# Side-chain edits to a nanobody directed at a bacterial glutaredoxin domain

The starting design is a nanobody (VHH) of 121 residues with no reliably predicted position on its target, a bacterial glutaredoxin domain-containing protein. All structures and binding effects described here are computed, not measured.

Target sequence: MTQSSETTVTIYTHPDCAYSSAAKMDYRHRGVSFVEIDVSKERDKIDDLLSLTGGERVTPVIVENGEATIGFKGGN

Starting nanobody: EVQLVESGGGVVQPGGSLRLSCAASGFSFSFYVMSWVRQAPGKGPEWVSSINPDGTQRLYADSVKGRFTISRDNSKNTLYLQMNSLRPEDTALYYCARDSSSSEYTSDDYSSQGTLVTVSS

Here is the predicted structure of the unmutated complex.
């Protein structure tokens, strides 16, 4: 039961993506808990990623408070 | 064992420049996203910049964009940060870090030392 707080952040990532890495570092260093979905390892989650991006295979996608944000610091 | 060793820090006046280096060993440097993180006195750590394995994606925190340039030389297992137009608020201990090939970071992913940058008149 790792998601008992009232706010859950999910970050869709790829290991070759510098923006994904930067997003994880930013949230970790700010002390904000998140669940990472590495789409290179959880390939069944790619359809979920495409739904969030409207068909683009891009990372990161940050889902916070039910809102999806594509990219981090203006890039993806 | 994984080692990340920074160098190039020092004392400079506002508007000055420094070039930081991070020498990596003990892992396949060219496979990893690499990052610079800094920690100012009395503050928590702050992500500064990241670069992907082949150098085609480079990104920066808003506070340093336009002034800092990240680069890497995979043949020398070395990460660089060129810092121009330095300001007093850039004063911090600078660390390099590698992104894990897994979803979790470990103590091996961060430098144990850092290199100190002091910007003061």
């Amino acid at each position: 039961m790792t998601q008992s707080s009232e706010t859950t952040v999910t970050i869709y990532t790829h290991p070759d993506c510098a923006y994904s890495s930067a997003a994880k570092m930013d949230y970790r260093h700010r002390g904000v808990s998140f669940v990472e979905i590495d789409v290179s390892k959880e390939r069944d989650k790619i359809d979920d990623l495409l739904s969030l991006t409207g068909g683009e295979r891009v990372t990161p996608v940050i889902v916070e408070n039910g809102e999806a944000t594509i990219g981090f610091k203006g890039g993806n | 064992e994984v080692q990340l060793v920074e160098s190039g820090g020092g004392v400079v006046q506002p508007g000055g420049s420094l070039r930081l280096s991070c020498a990596a060993s003990g892992f396949s440097f060219s496979f990893y996203v690499m990052s610079w993180v800094r920690q100012a006195p009395g503050k928590g750590p702050e992500w500064v910049s990241s670069i992907n394995p082949d150098g085609t994606q480079r990104l920066y925190a808003d506070s340093v964009k336009g002034r800092f340039t990240i680069s890497r030389d995979n043949s020398k297992n070395t990460l660089y940060l060129q810092m121009n137009s330095l300001r007093p608020e850039d004063t911090a201990l600078y660390y390099c870090a590698r992104d894990s090939s897994s979803s979790e970071y470990t103590s091996d992913d961060y430098s144990s030392q850092g290199t100190l940058v002091t910007v003061s008149s």

Residues are numbered sequentially along each chain, not by an antibody scheme. Edits are always to the binder, in its variable loops (CDR1, CDR2 and CDR3) or its framework. Each trial modifies the current lead, initially the starting design, and is judged against it.

(1) D109→A, near the end of CDR3, is predicted to be deleterious. The edit removes a negative charge, but neither version settles on the target, so no contact accounts for the loss.

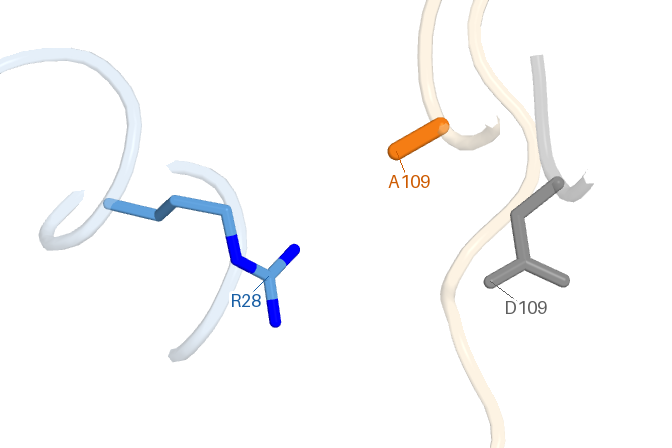
D109→A near target R28, with the old side chain gray, the new one orange and target residues blue, as in all close-ups. Dashes in these pictures mark polar contacts in a single prediction; only those that persist from model to model count as bonds in the text.

(2) S103→Y is predicted to be neutral and is not retained. An aromatic ring replacing a small side chain in mid-CDR3 leaves the binder's placement unresolved.

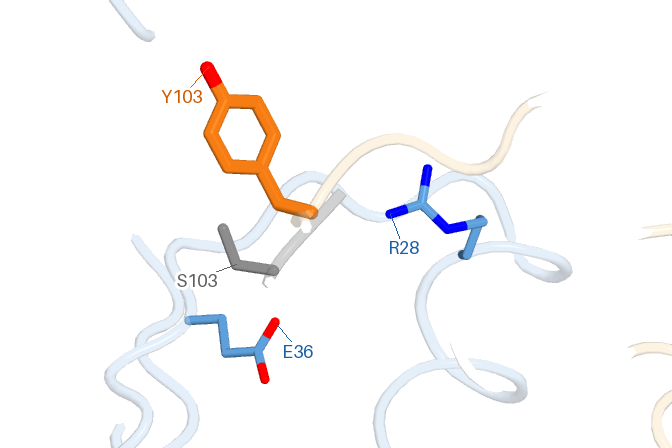
S103→Y with target R28 and E36, the old binder superposed on the new pose.

(3) Q57→V/S103→Y ranks lower. Since the tyrosine alone is neutral, suspicion falls on trading the CDR2 amide for a branched hydrocarbon, although there is no dependable geometry to show why.

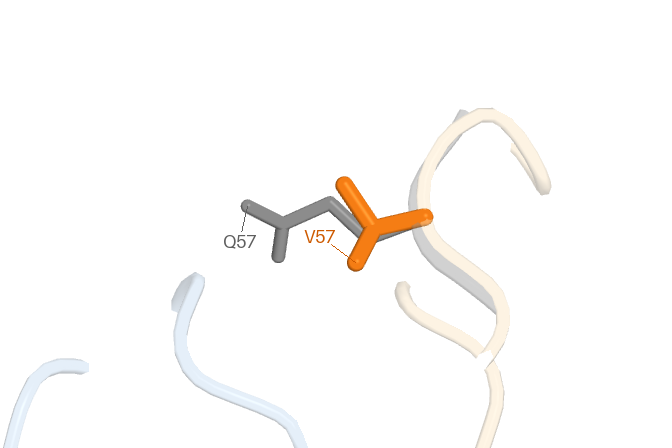
Q57→V, the old binder superposed on the new pose, with no target residue close enough to draw.

(4) V33→F/S101→N comes out about level in the prediction. Neither the added ring in CDR1 nor the amide in CDR3 brings a defined interface, and both are dropped.

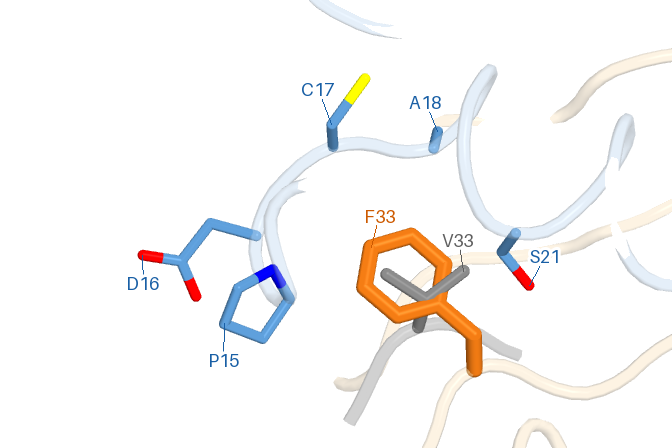
V33→F with target P15, D16, C17, A18 and S21.

(5) L59→Y/S102→Q is expected to hurt. Both side chains grow, one just beyond CDR2 and one in CDR3, but the complex remains too uncertain to interpret.

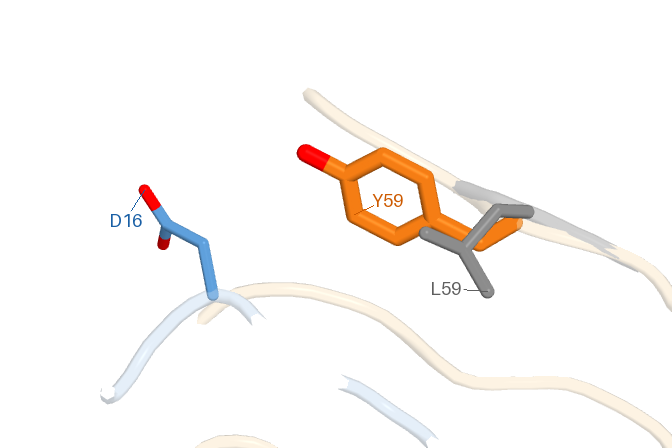
L59→Y with target D16, the old binder superposed on the new pose.

(6) With N52→Y, the nanobody is predicted to bind more weakly. A bulky ring replaces a compact CDR2 amide, again without a trustworthy pose. The starting design remains the current lead.

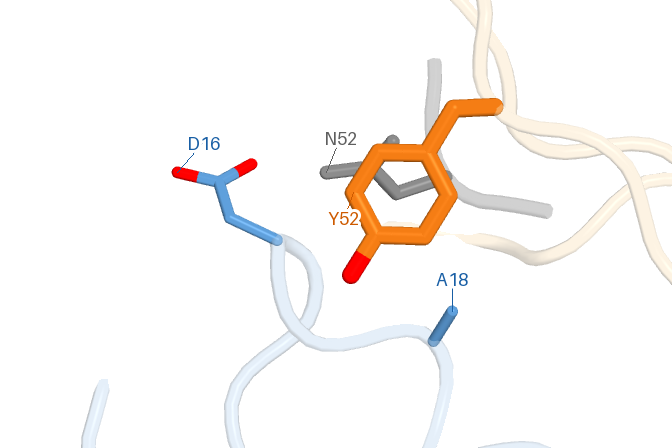
N52→Y with target D16 and A18.

(7) D54→S ranks far higher and becomes the current lead. With a small hydroxyl group replacing a carboxylate in CDR2, the nanobody takes up a defined pose: its framework S35 and V37 rest against target M25, its W47 against target A22, and its S103 against target F34. S54 itself makes no persistent contact, so the gain may come from removing an unfavorable aspartate more than from any new bond.

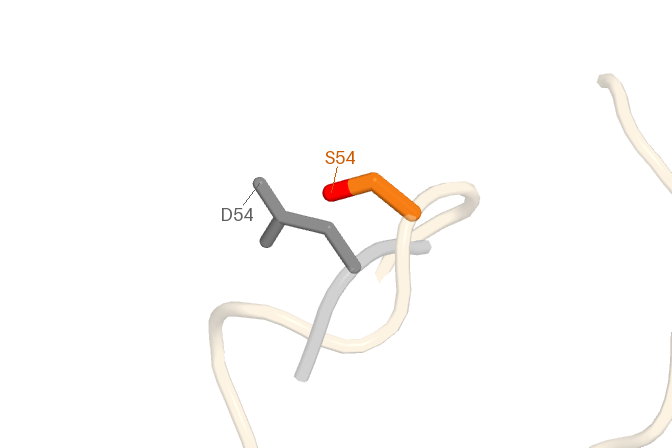
D54→S, with no target residue close enough to draw.

(8) S35→Y/T106→F comes out behind in the prediction. The tyrosine lies against M25 in a target helix, as the serine did, while CDR3 position 106 has no lasting partner in either form. Binder S54 gains a backbone hydrogen bond to target D16, and binder W47 loses target A22. The two edits' contributions cannot be separated.

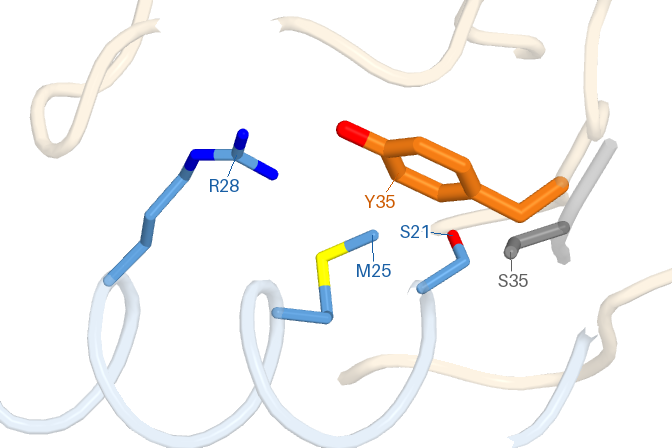
S35→Y with target S21, M25 and R28.

(9) S35→Y/S103→Y/T106→F is predicted to be strongly deleterious. The pose that held binder S35 against target M25 and binder S103 against target F34 is no longer reliable. Only S103→Y distinguishes this from the previous trial, suggesting that the extra ring is poorly accommodated in this version of CDR3.

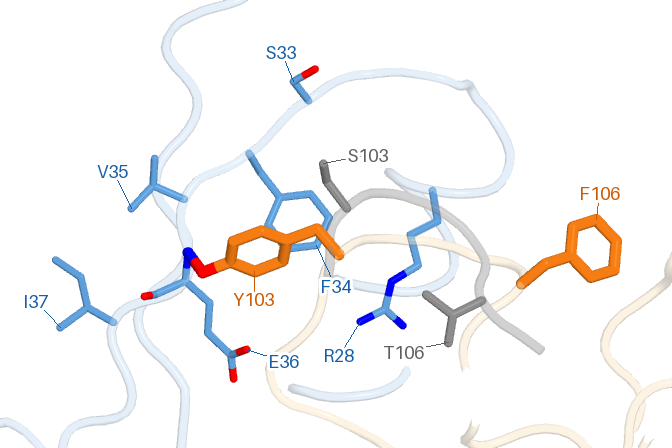
S103→Y/T106→F with target R28, S33, F34, V35, E36 and I37.

(10) S35→Y/G55→S is predicted to be beneficial, and both edits are carried forward. Y35 offers a broad ring to the hydrophobic target M25, whereas position 55 engages nothing consistently before or after. Binder N52 now packs against target D16 and hydrogen-bonds to it, as does the S54 backbone through a hydrogen bond of its own, while binder V37 and W47 release target M25 and A22, respectively. Replacing glycine may steady the CDR2 turn, but neither edit is tested alone.

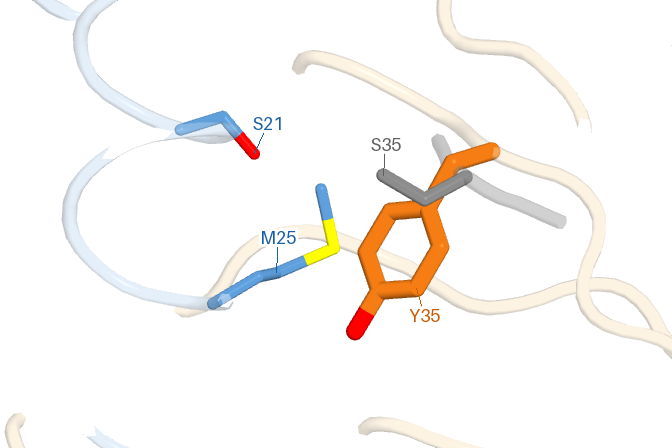
S35→Y with target S21 and M25.

(11) N52→K/P53→S ranks far lower. In the current lead, N52 hydrogen-bonds to target D16, including its backbone, and P53 nestles against the target loop at P15 and D16. The variant has no definite placement. Lysine might seem suited to an aspartate, but the site probably depends on the short amide, the rigid proline or both.

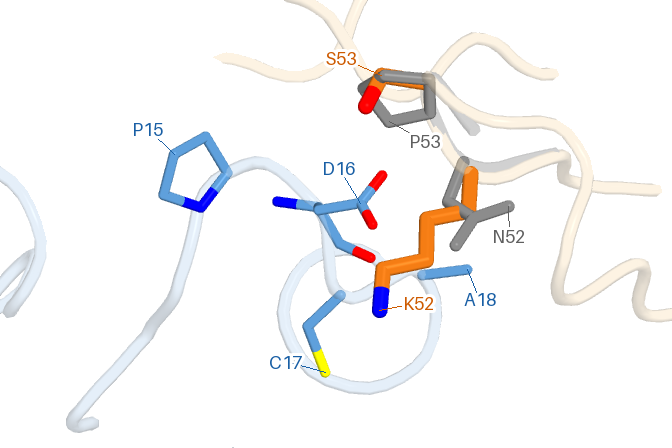
N52→K/P53→S with target P15, D16, C17 and A18, the variant superposed on the earlier pose.

(12) L59→F is expected to hurt severely. The leucine fits against A18 and Y19 of the target helix, and with phenylalanine the pose becomes uncertain. Both side chains are hydrophobic, so size and shape are the likely problem, consistent with the setback involving tyrosine here in trial 5.

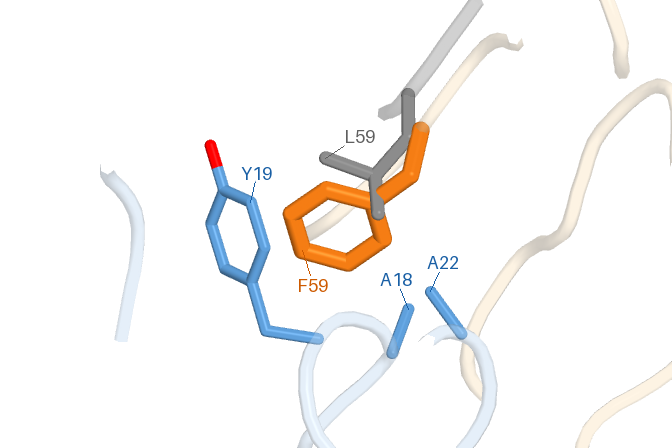
L59→F with target A18, Y19 and A22.

(13) Y35→S/S54→N/S100→G comes out far behind in the prediction. The edits touch separate anchors: Y35 against target M25, S54 bonded to target D16, and the S100 backbone bonded to target K24. No clear docking arrangement survives. Glycine could still form a backbone bond but may loosen CDR3, and the loss cannot be assigned to any one edit.

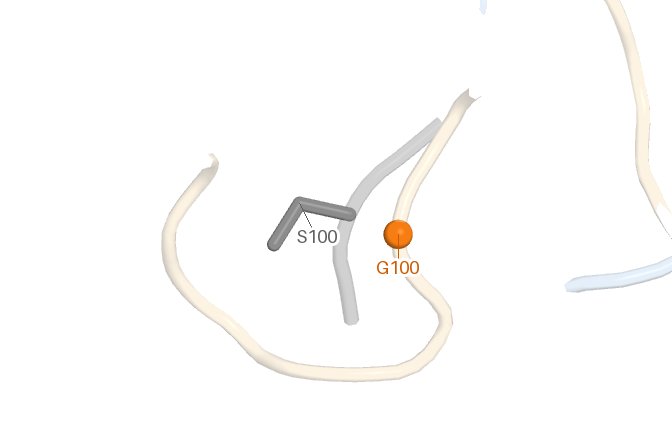
S100→G, with no target residue close enough to draw.

(14) The N52→Y/Q57→M/S100→D variant is predicted to bind much more weakly. Beforehand, N52 bonds to target D16, S100 bonds through its backbone to target K24, and Q57 lies along target A18 and Y19 while bonding to the A18 backbone. Afterwards the placement is unreliable. Methionine cannot reproduce the glutamine's hydrogen bond, and tyrosine may crowd the target loop, though the effects are confounded.

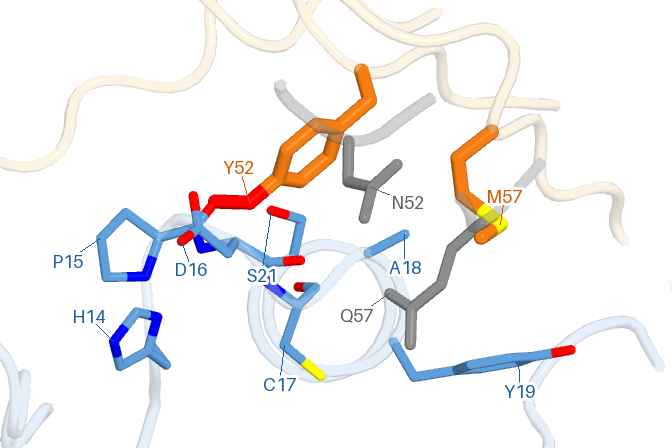
N52→Y/Q57→M with target H14, P15, D16, C17, A18, Y19 and S21.

(15) R58→M is expected to help and enters the current lead. Neither side chain stays in touch with the target, so the contacts do not explain the gain. An indirect effect on the flanking binder residues Q57 and L59 is possible.

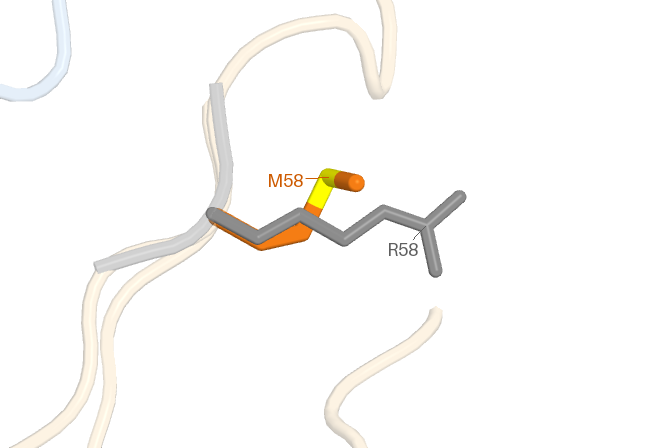
R58→M, with no target residue close enough to draw.

(16) F29→I/S103→Y/D109→A ranks lower. Positions 29, in CDR1, and 109 have no stable target partner in either form, but S103 lay against target S33 and F34, and the tyrosine finds no replacement. Hydrogen bonds disappear from binder N52 to target D16 and from the binder S100 and S102 backbones to target R28. A new salt bridge from binder D108 to that arginine apparently does not compensate.

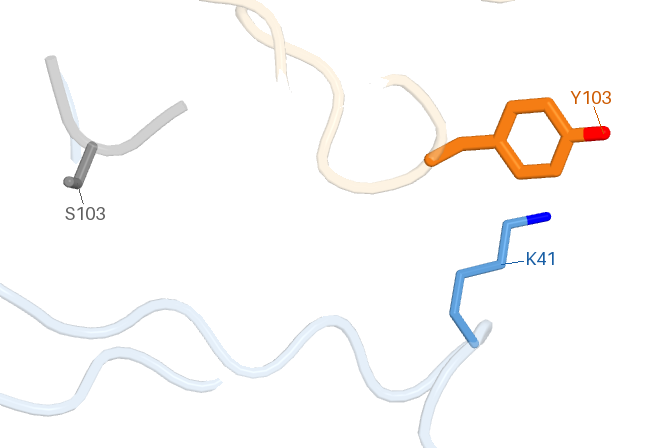
S103→Y with target K41, the old binder superposed on the new pose.

(17) With S103→Y/Y105→P/D109→A, the nanobody is predicted to bind more tightly, and all three edits are kept. Position 103 leaves target S33 and F34 to lie along target E36, D38, K41 and E42, hydrogen-bonding to E42 and to the strand backbone at E36 and D38. Tyrosine suits this surface by combining a flat ring with a polar tip. P105 gives up the old tyrosine's packing against target R28 and H29, and position 109 remains uninvolved. Binder S100 exchanges its backbone bond to target R28 for a side-chain bond, and binder S102 switches from that arginine to target E36. Comparison with trial 16 suggests that proline reshapes CDR3 to present Y103, although this variant also retains F29.

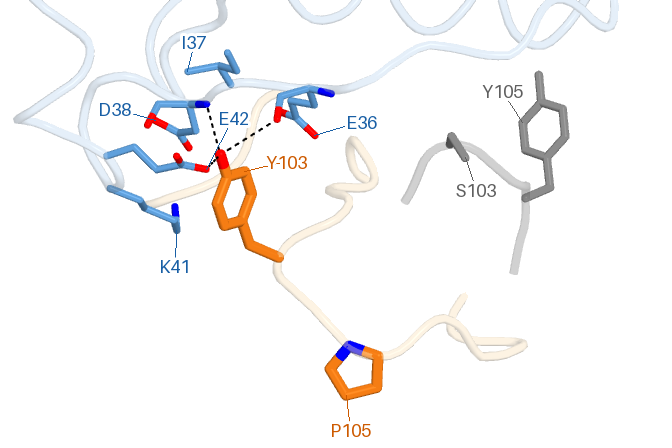
S103→Y/Y105→P with target E36, I37, D38, K41 and E42, the old binder superposed on the new pose.

(18) S54→N is predicted to be strongly deleterious. Serine holds target D16 through both backbone and hydroxyl, and asparagine leaves the complex without a dependable pose. Since aspartate also fares poorly here, charge is unlikely to be the whole explanation, and the turn seems to need serine's small size or bonding geometry.

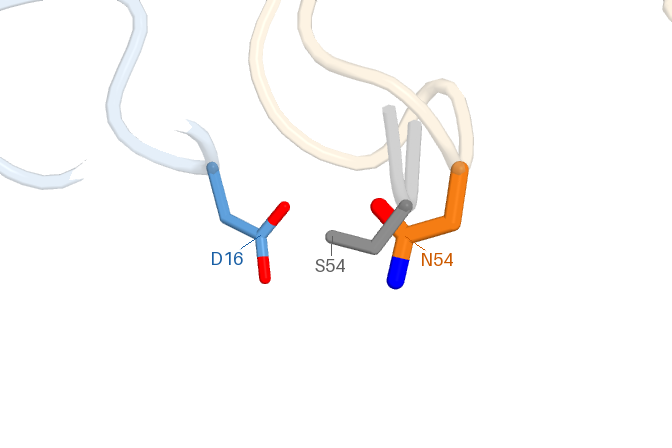
S54→N with target D16.

(19) F31→H/Y35→N/D99→Y comes out far behind in the prediction. At the start of CDR3, D99 formed a salt bridge with target K24 and a hydrogen bond with target S21, whereas tyrosine merely packs against these and target P15. N35 keeps target M25 and bonds to target S21, and position 31 grazes target D16 instead of P15. The binder shifts, bringing its V33 onto target D16 and its V37 and P45 onto target H29, while its N52 loses D16 altogether. The missing charge pair is a plausible cause, but it is not isolated.

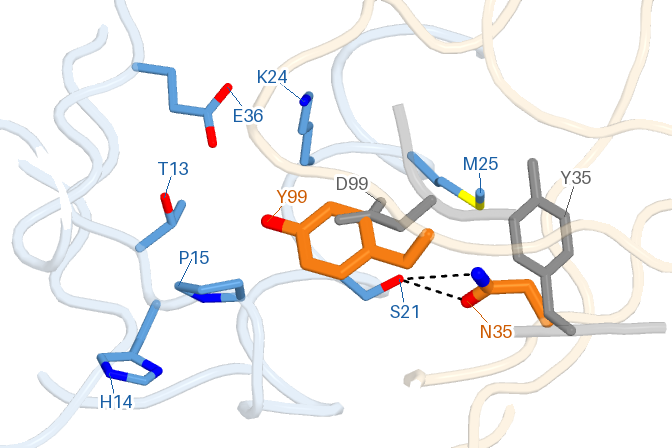
D99→Y/Y35→N with target T13, H14, P15, S21, K24, M25 and E36.

The best design overall is that of trial 17, which carries S35→Y/D54→S/G55→S/R58→M/S103→Y/Y105→P/D109→A. It ranks far higher than the starting design and has a confidently predicted interface.

Final nanobody: EVQLVESGGGVVQPGGSLRLSCAASGFSFSFYVMYWVRQAPGKGPEWVSSINPSSTQMLYADSVKGRFTISRDNSKNTLYLQMNSLRPEDTALYYCARDSSSYEPTSDAYSSQGTLVTVSS

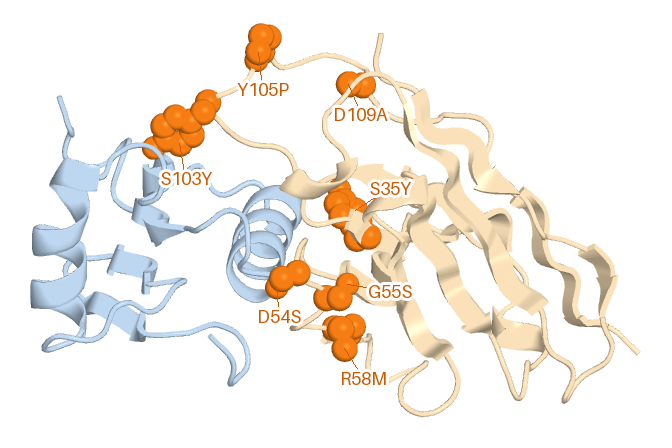
The final complex, with the target pale blue, the binder pale orange and side chains that differ from the start as orange spheres.

The predictions favor a binder that meets the target's P15–D16 loop with a compact CDR2: a short amide at 52, proline at 53 and, most clearly, serine at 54. Along the target helix, they favor binder V33, Q57 and an aliphatic L59 around A18, with aromatic Y35 and W47 against M25. An acidic binder residue at 99 complements target S21 and K24, and serines at 100 and 102 supply hydrogen bonds to target K24, R28 and E36. Tyrosine at 103 extends the interface toward target E42, but is favored only in the variant that also has P105 and A109. Residues without direct contacts, such as binder M58, can matter too.

The predictions argue against aspartate or asparagine at binder position 54, large side chains at 52 and aromatic rings at 59. On the weaker evidence of combined edits, they also argue against giving up the binder's amide at 57 or its negative charge at 99.